# Mutational analysis of a nanobody against serine acetyltransferase

A lone arginine stood out in the site on serine acetyltransferase from Planctomycetia, the only positively charged residue on a surface rich in valine, leucine and glycine. A 121-residue nanobody was mutated against this site. Nothing was measured experimentally, and all structures and outcomes were computed.

Target sequence: MSTSLAGTAPTEHCPPSLSSVTDRAALDPSGASNQNPSGISLWQLLREDYQTHDNKLLEQGFWAIAVHRFGNWRMGIHNRVLRWPLSVLYKLLYRFVEWTCGISLPYTVRVGRQVRLWHHGGMILNAAAIGDRVQVRQNTTFGVVRTQHNFELPILEDDSDIGVGACILGEIRVGRGAVIGANAVVLKDVPDYAVAVGVPAVVVKQRTPPADESDS

Starting nanobody: QLQLVETGGGLVKPGGSLRLSCVVSGFTSRTLFTAWVRQAPGKELEWVSSINPRTGAIYYEDSVKGRFTISTDNAKNTLYLQMSSLKPEDTAVYYCARGTFESKYRVSIHWGQGTQVTVSS

Co-folded model of the target and the binder:
Amino acid sequence: MSTSLAGTAPTEHCPPSLSSVTDRAALDPSGASNQNPSGISLWQLLREDYQTHDNKLLEQGFWAIAVHRFGNWRMGIHNRVLRWPLSVLYKLLYRFVEWTCGISLPYTVRVGRQVRLWHHGGMILNAAAIGDRVQVRQNTTFGVVRTQHNFELPILEDDSDIGVGACILGEIRVGRGAVIGANAVVLKDVPDYAVAVGVPAVVVKQRTPPADESDS
Amino acid sequence: QLQLVETGGGLVKPGGSLRLSCVVSGFTSRTLFTAWVRQAPGKELEWVSSINPRTGAIYYEDSVKGRFTISTDNAKNTLYLQMSSLKPEDTAVYYCARGTFESKYRVSIHWGQGTQVTVSS
């Protein structure tokens, strides 16, 4: 995929970077497949998630993600007779997490690695994708605006930081490293490394990407 | 069916004050936010202030901080915007907006008809 500056061609001498930009066409919002990160076993992934949640078995965010990983893992089982009981178990565990932790994280969301769910309660995390190292706080809502048949869910790119009470709604992208202020209602794309606040959220600051991101 | 009606707009001299009210009626599902939004002549909509009713968290746009105060009266289902130290650039149609859940992850934004605020000599 070429960069946004293709007309002036400052990026034509560079290959497309290893972009963290999630390809919406590569997602499976129907949940027909295992969308857990590749290249890592389920047990290694769960151990990583546990470490991301301070190595504490009673962290509710860990259990919400663990149930999500299980939900995705079972979708990789092609034998429908064997999968059916696991799907029933997933539904029960999903409901149990909702009742005890206050976190709704359906298996249809593609969730990257090292995602941290801080402070529990009031989280409805129905996104298309949540990237690596995204941080999410309490009372947040990812979802849609206006349509009952719209599966146009938000994408949260790597390293974004989602403040308490934020709502991220619709077919939008929260860019890599973006910071979403407390109680912001995000209805438009947020650029990489931007700070967005308000209702609706507007960019109030553009941070510089880490120095290790080379342009050349 | 959710309805929002704004009142309290009018003509005021610079430095003056107005209090806008937004009365909410009809069936109400869980509220995500309630807010004031304005549109100056020839300009895009600008969000002025908001409340998350669950947490009580309040946001103000930078240009109105210290001059405007948002509040609610849940007994009357009314949202208020107390505007003071008004400037000519505050001239706009002010709208009440409410985000409500249609389901656990679907949100509708409801708008009122707007009330005109004019600040001029």

Numbering is sequential along each chain, and residues belong to the nanobody unless marked as the target's. At the start, CDR3 residues Tyr105 and Val107 formed backbone hydrogen bonds with target Val144, and Val107 formed another with the arginine, target Arg146. Lys104 made a salt bridge with target Glu98, while Phe33, Trp47 and Ser50 gathered around target Val199.

## 1. F33Y and I109F

The F33Y/I109F mutant was predicted to associate less readily than the starting design and was dropped. Phe33 in CDR1 had rested against target Val185 and Val199, while Ile109 in CDR3 had grazed target Leu187. The mutant could not be placed reliably. A hydroxyl among valines or extra bulk at position 109 might have been responsible.

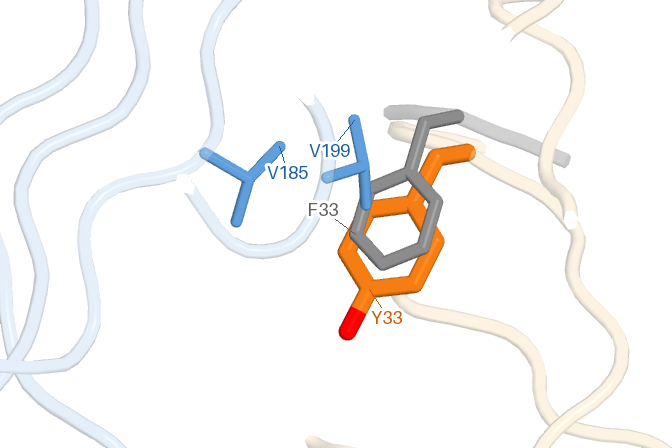
F33Y beside target Val185 and Val199, with the old side chain gray, the new one orange and target residues blue. These views use one predicted model apiece and draw its polar contacts as dashes; the text goes by what most predictions agree on, which may be fewer bonds.

## 2. N52D

N52D stabilized the modelled complex, and this mutant became the working design. In CDR2, Asn52 had only brushed target Asn183, whereas the similarly sized but charged Asp52 packed against it. The pose shifted, adding contacts such as Leu32 with target Thr141 and removing others, so the benefit may not have been purely local.

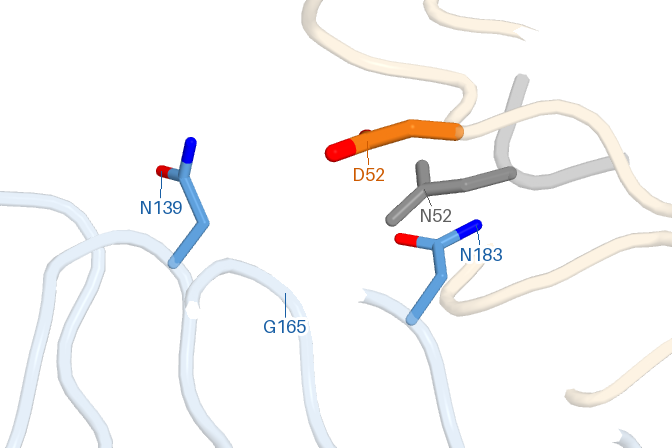
N52D with target Asn139, Gly165 and Asn183.

## 3. R54H

Introducing R54H lowered the predicted affinity, and the working design was retained. Arg54 in CDR2 had lain against target Asn139 and hydrogen-bonded to it. His54 made no lasting contact, and the pose moved. Histidine probably lacked the reach of arginine.

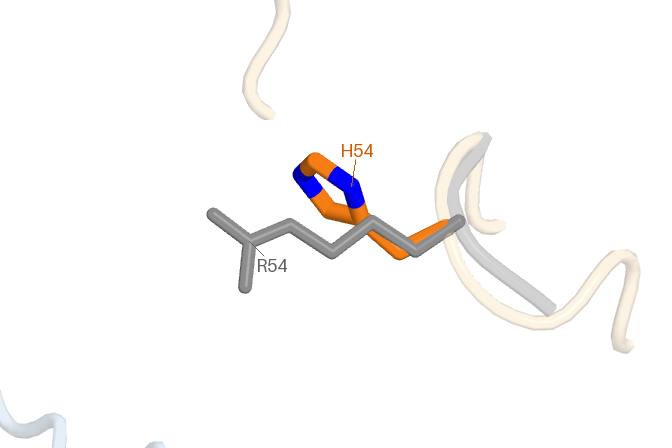
R54H, with the old binder superimposed on the new pose and no target residue near enough to draw.

## 4. T34L and R54D

The T34L/R54D mutant was predicted to associate far less readily and was discarded. Thr34 in CDR1 had made no stable target contact, and the mutant had no dependable pose. A short, acidic Asp54 may have forfeited the bond to target Asn139, although Leu34 could also have disturbed CDR1.

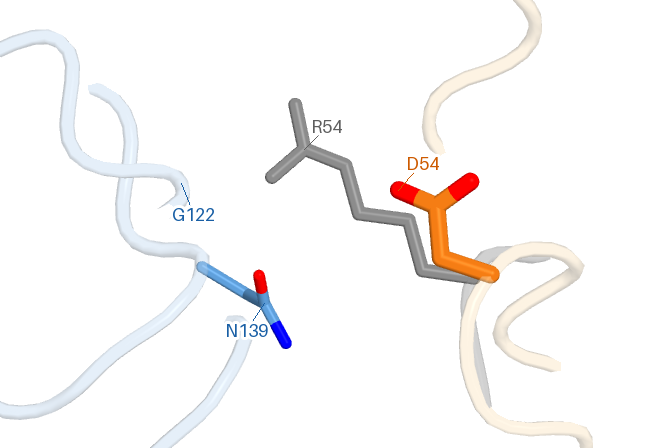
R54D superimposed on the earlier pose, with target Gly122 and Asn139.

## 5. F33G and V107F

Together, F33G and V107F stabilized the computed complex, and both were carried forward. Phe107 kept the backbone bonds to target Val144 and Arg146 and extended its packing from target Leu169 to target Val145 and Leu187. Gly33 lost target Val185 and scarcely reached target Val199. In the shifted pose, Arg30 gained a hydrogen bond to target Thr141. The new ring plausibly covered the hydrophobic patch better than valine, but neither mutation was tested alone.

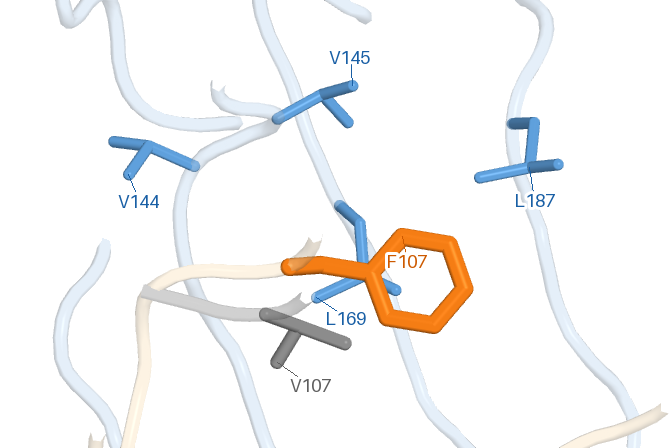
V107F with target Val144, Val145, Leu169 and Leu187.

## 6. G33F and F101A

Introducing G33F and F101A sharply lowered the predicted affinity, and the pair was rejected. The restored Phe33 contacted target Val185, Leu187 and Val199. In CDR3, however, Ala101 lost the packing of Phe101 against target Thr141, Cys167 and Leu169, and hydrogen bonds from Arg30 and Lys104 also disappeared. Uncovering that strand surface probably outweighed any gain at position 33.

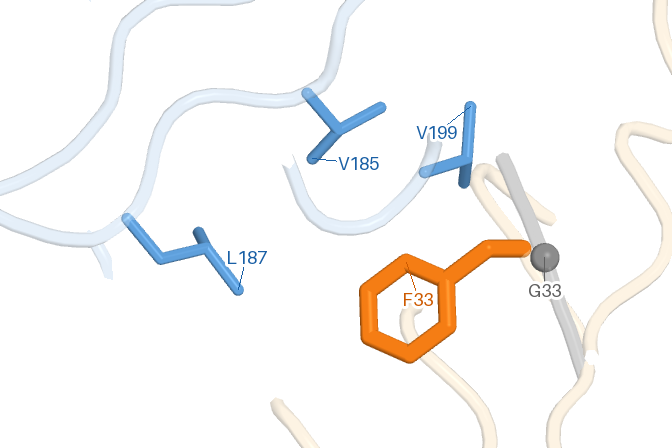
G33F with target Val185, Leu187 and Val199.

## 7. E102G and K104W

The E102G/K104W mutant was expected to associate much less readily, leaving the working design in place. Glu102 in CDR3 had formed a salt bridge with target Arg146. Lys104 had paired with target Glu98, hydrogen-bonded to target Ser104 and leaned on target Ile124. No reliable pose emerged, consistent with the removal of two complementary charges, though their separate contributions were unresolved.

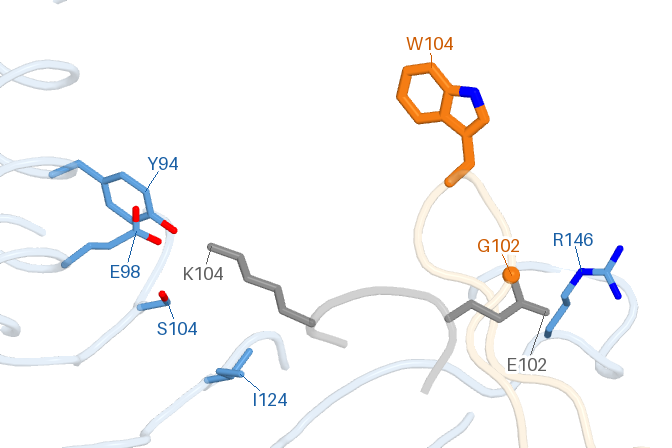
K104W and E102G superimposed on the earlier pose, with target Tyr94, Glu98, Ser104, Ile124 and Arg146.

## 8. F101A, R106I and F107V

Combining F101A, R106I and F107V strongly destabilized the modelled complex, and the mutant was set aside. Both phenylalanines had contacted target Leu169 and its neighbors, while Arg106 had lain against target Val144. The mutant's placement was uncertain. Losing both rings likely stripped CDR3 of much hydrophobic contact, and the effect of R106I could not be separated.

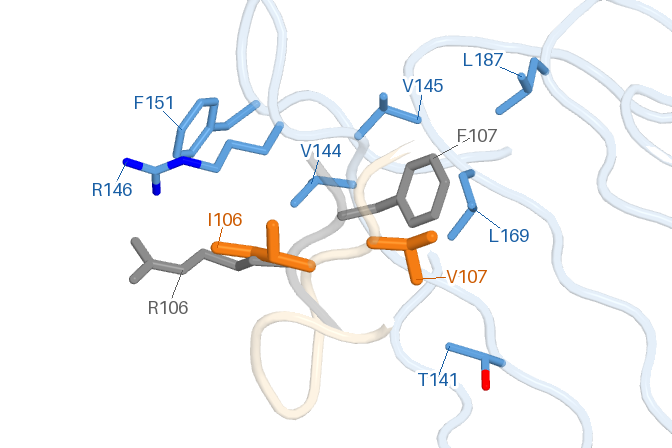
F107V and R106I with target residues including Val144, Val145, Arg146 and Leu169.

## 9. G33F, T34S and R106I

Introducing G33F, T34S and R106I greatly raised the predicted affinity, and all three entered the working design. Phe33 packed against target Leu187 and Val199, this time with Phe101 present. Ser34, like threonine, made no steady contact. Ile106 kept target Val144 and added target Arg146, perhaps because a neutral side chain avoided repulsion between two arginines. Tyr105 lost contact with target Ile124, as did Phe107 with target Leu187. The gain could not be assigned to any one mutation.

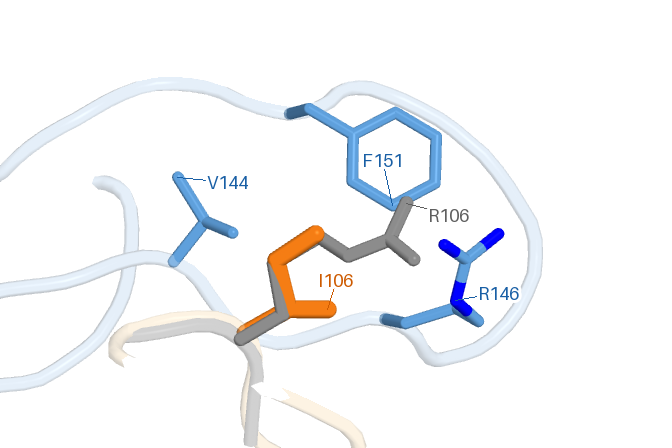
R106I with target Val144, Arg146 and Phe151.

## 10. R54N, T55Q and E102Q

The R54N/T55Q/E102Q mutant was predicted to associate far less readily and was not kept. Arg54, which by now hydrogen-bonded to the backbone of target Gly165 and Asn183, gave way to an asparagine without stable contacts. Gln55 only skimmed target Asn183, where Thr55 had packed, and neutral Gln102 lost the salt bridge to target Arg146. Polarity alone seemed a poor substitute for reach and charge.

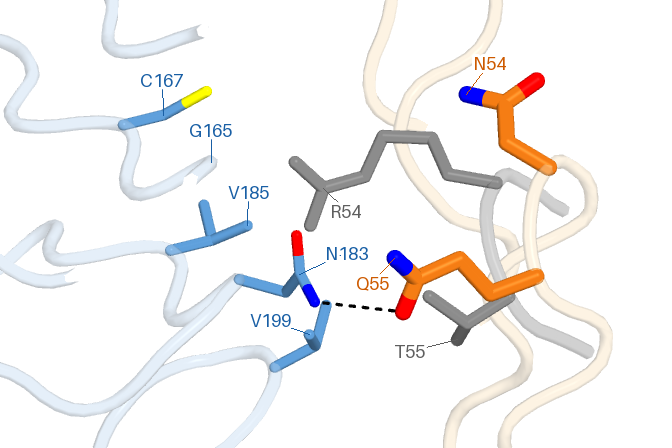
R54N and T55Q with target Gly165, Cys167, Asn183, Val185 and Val199.

## 11. S108A

S108A severely destabilized the computed complex, so serine was retained. Ser108 in CDR3 had made only marginal contact with target Arg146, yet the mutant could not be positioned with confidence. The contacts did not explain this result, although the hydroxyl may have supported the loop's shape.

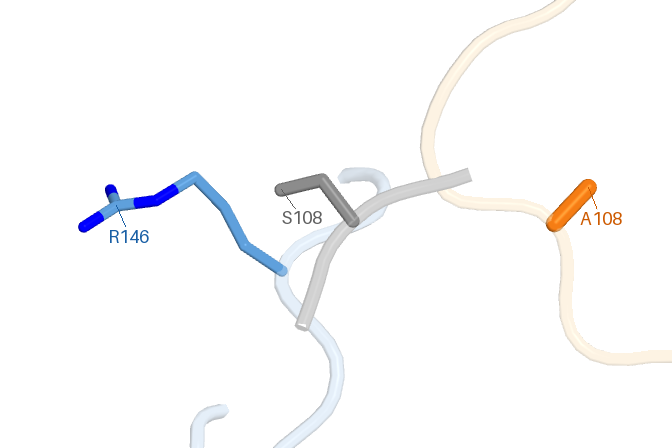
S108A superimposed on the earlier pose, with target Arg146.

## 12. Y105N

Introducing Y105N kept the predicted affinity about the same, and the working design retained tyrosine. Asn105 lost the contact with target Gly143 but preserved packing against target Asn126 and the backbone bond to target Val144. The aromatic ring therefore appeared dispensable.

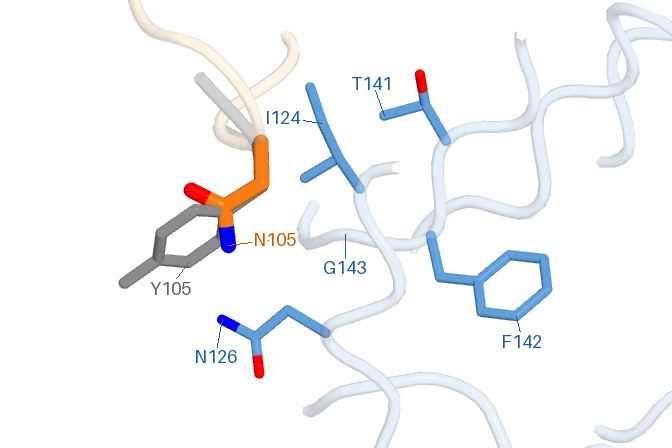
Y105N with target Ile124, Asn126, Thr141, Phe142 and Gly143.

## 13. I106V

The I106V mutant was predicted to associate about as readily as the working design and was not adopted. Valine, one carbon smaller, still contacted target Val144 and Arg146, suggesting that either branched hydrophobic side chain sufficed.

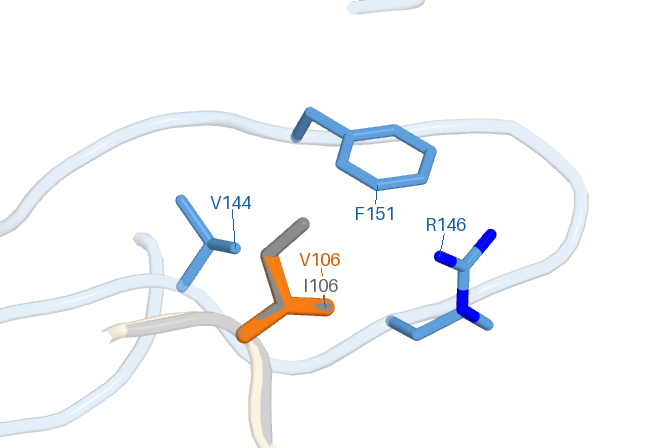
I106V with target Val144, Arg146 and Phe151.

## 14. E102D, I106M and F107L

Together, E102D, I106M and F107L greatly destabilized the modelled complex and were rejected. The shorter Asp102 kept the salt bridge with target Arg146 but no longer packed against it. Met106 added target Phe151, and Leu107 retained the partners of Phe107. Elsewhere, Arg30 and Lys104 lost hydrogen bonds. Small changes in fit may have accumulated, but the contacts did not fully account for so large an effect.

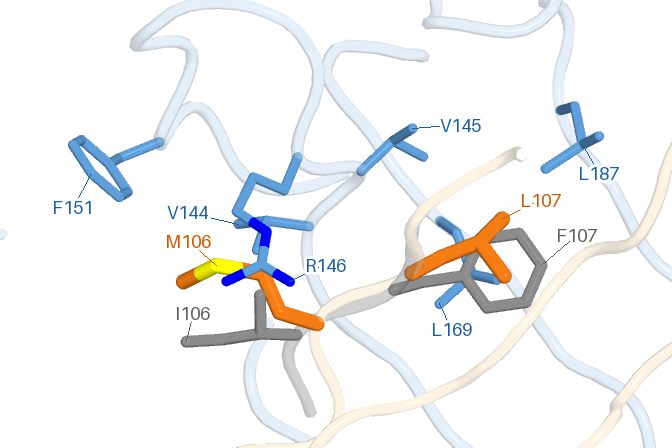
F107L and I106M with target Val144, Val145, Arg146, Phe151, Leu169 and Leu187.

## 15. F101D and Y105V

Introducing F101D and Y105V steeply lowered the predicted affinity, and the working design stood. No trustworthy pose was obtained. Aspartate replaced the ring covering target Thr141, Cys167 and Leu169 with a charge, probably a poor match for that largely nonpolar surface. Position 105 had tolerated asparagine beside target Asn126, but a cost from valine could not be excluded.

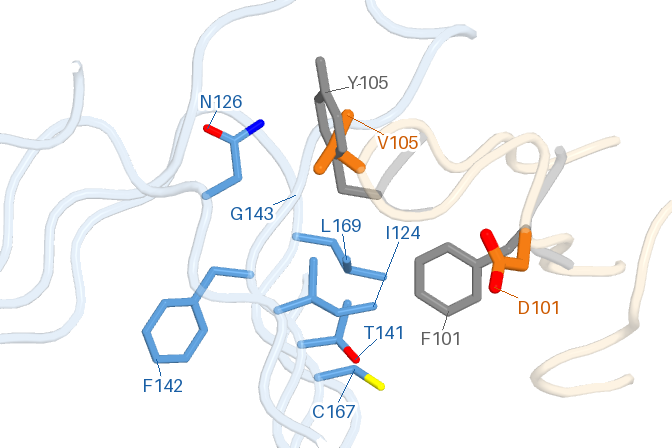
Y105V and F101D with target residues including Asn126, Thr141, Gly143, Cys167 and Leu169.

## Final design and target preferences

Mutant 9 was the best overall. It differed from the start by T34S, N52D, R106I and V107F and was predicted to bind far better, with a confidently modelled interface.

Final nanobody: QLQLVETGGGLVKPGGSLRLSCVVSGFTSRTLFSAWVRQAPGKELEWVSSIDPRTGAIYYEDSVKGRFTISTDNAKNTLYLQMSSLKPEDTAVYYCARGTFESKYIFSIHWGQGTQVTVSS

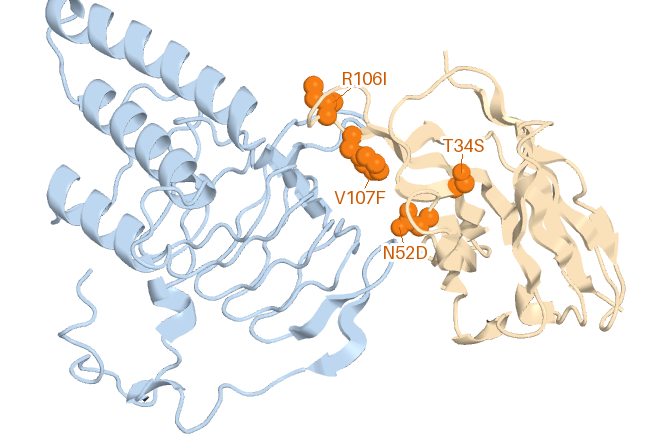
The final complex, with the target pale blue, the binder pale orange and side chains differing from the start as orange spheres.

The predictions favored a CDR3 whose backbone paired with target Val144 and Arg146 through positions 105 and 107. Around that pairing, they favored phenylalanines at 101 and 107 over the patch surrounding target Leu169, and isoleucine or valine at 106. Position 105 accepted tyrosine or asparagine, while Phe33 covered target Leu187 and Val199.

The preferred polar contacts were Glu102 with target Arg146, Lys104 with target Glu98, and a long Arg54 reaching the target backbone. Aspartate was favored at 52, as was serine at 108 despite its minimal contact. The predictions argued against shortening Arg54 or removing the Ser108 hydroxyl. On evidence from combined mutations only, they also disfavored small or charged residues at 101, shortening or neutralizing Glu102, and replacing Lys104 with a bulky aromatic residue.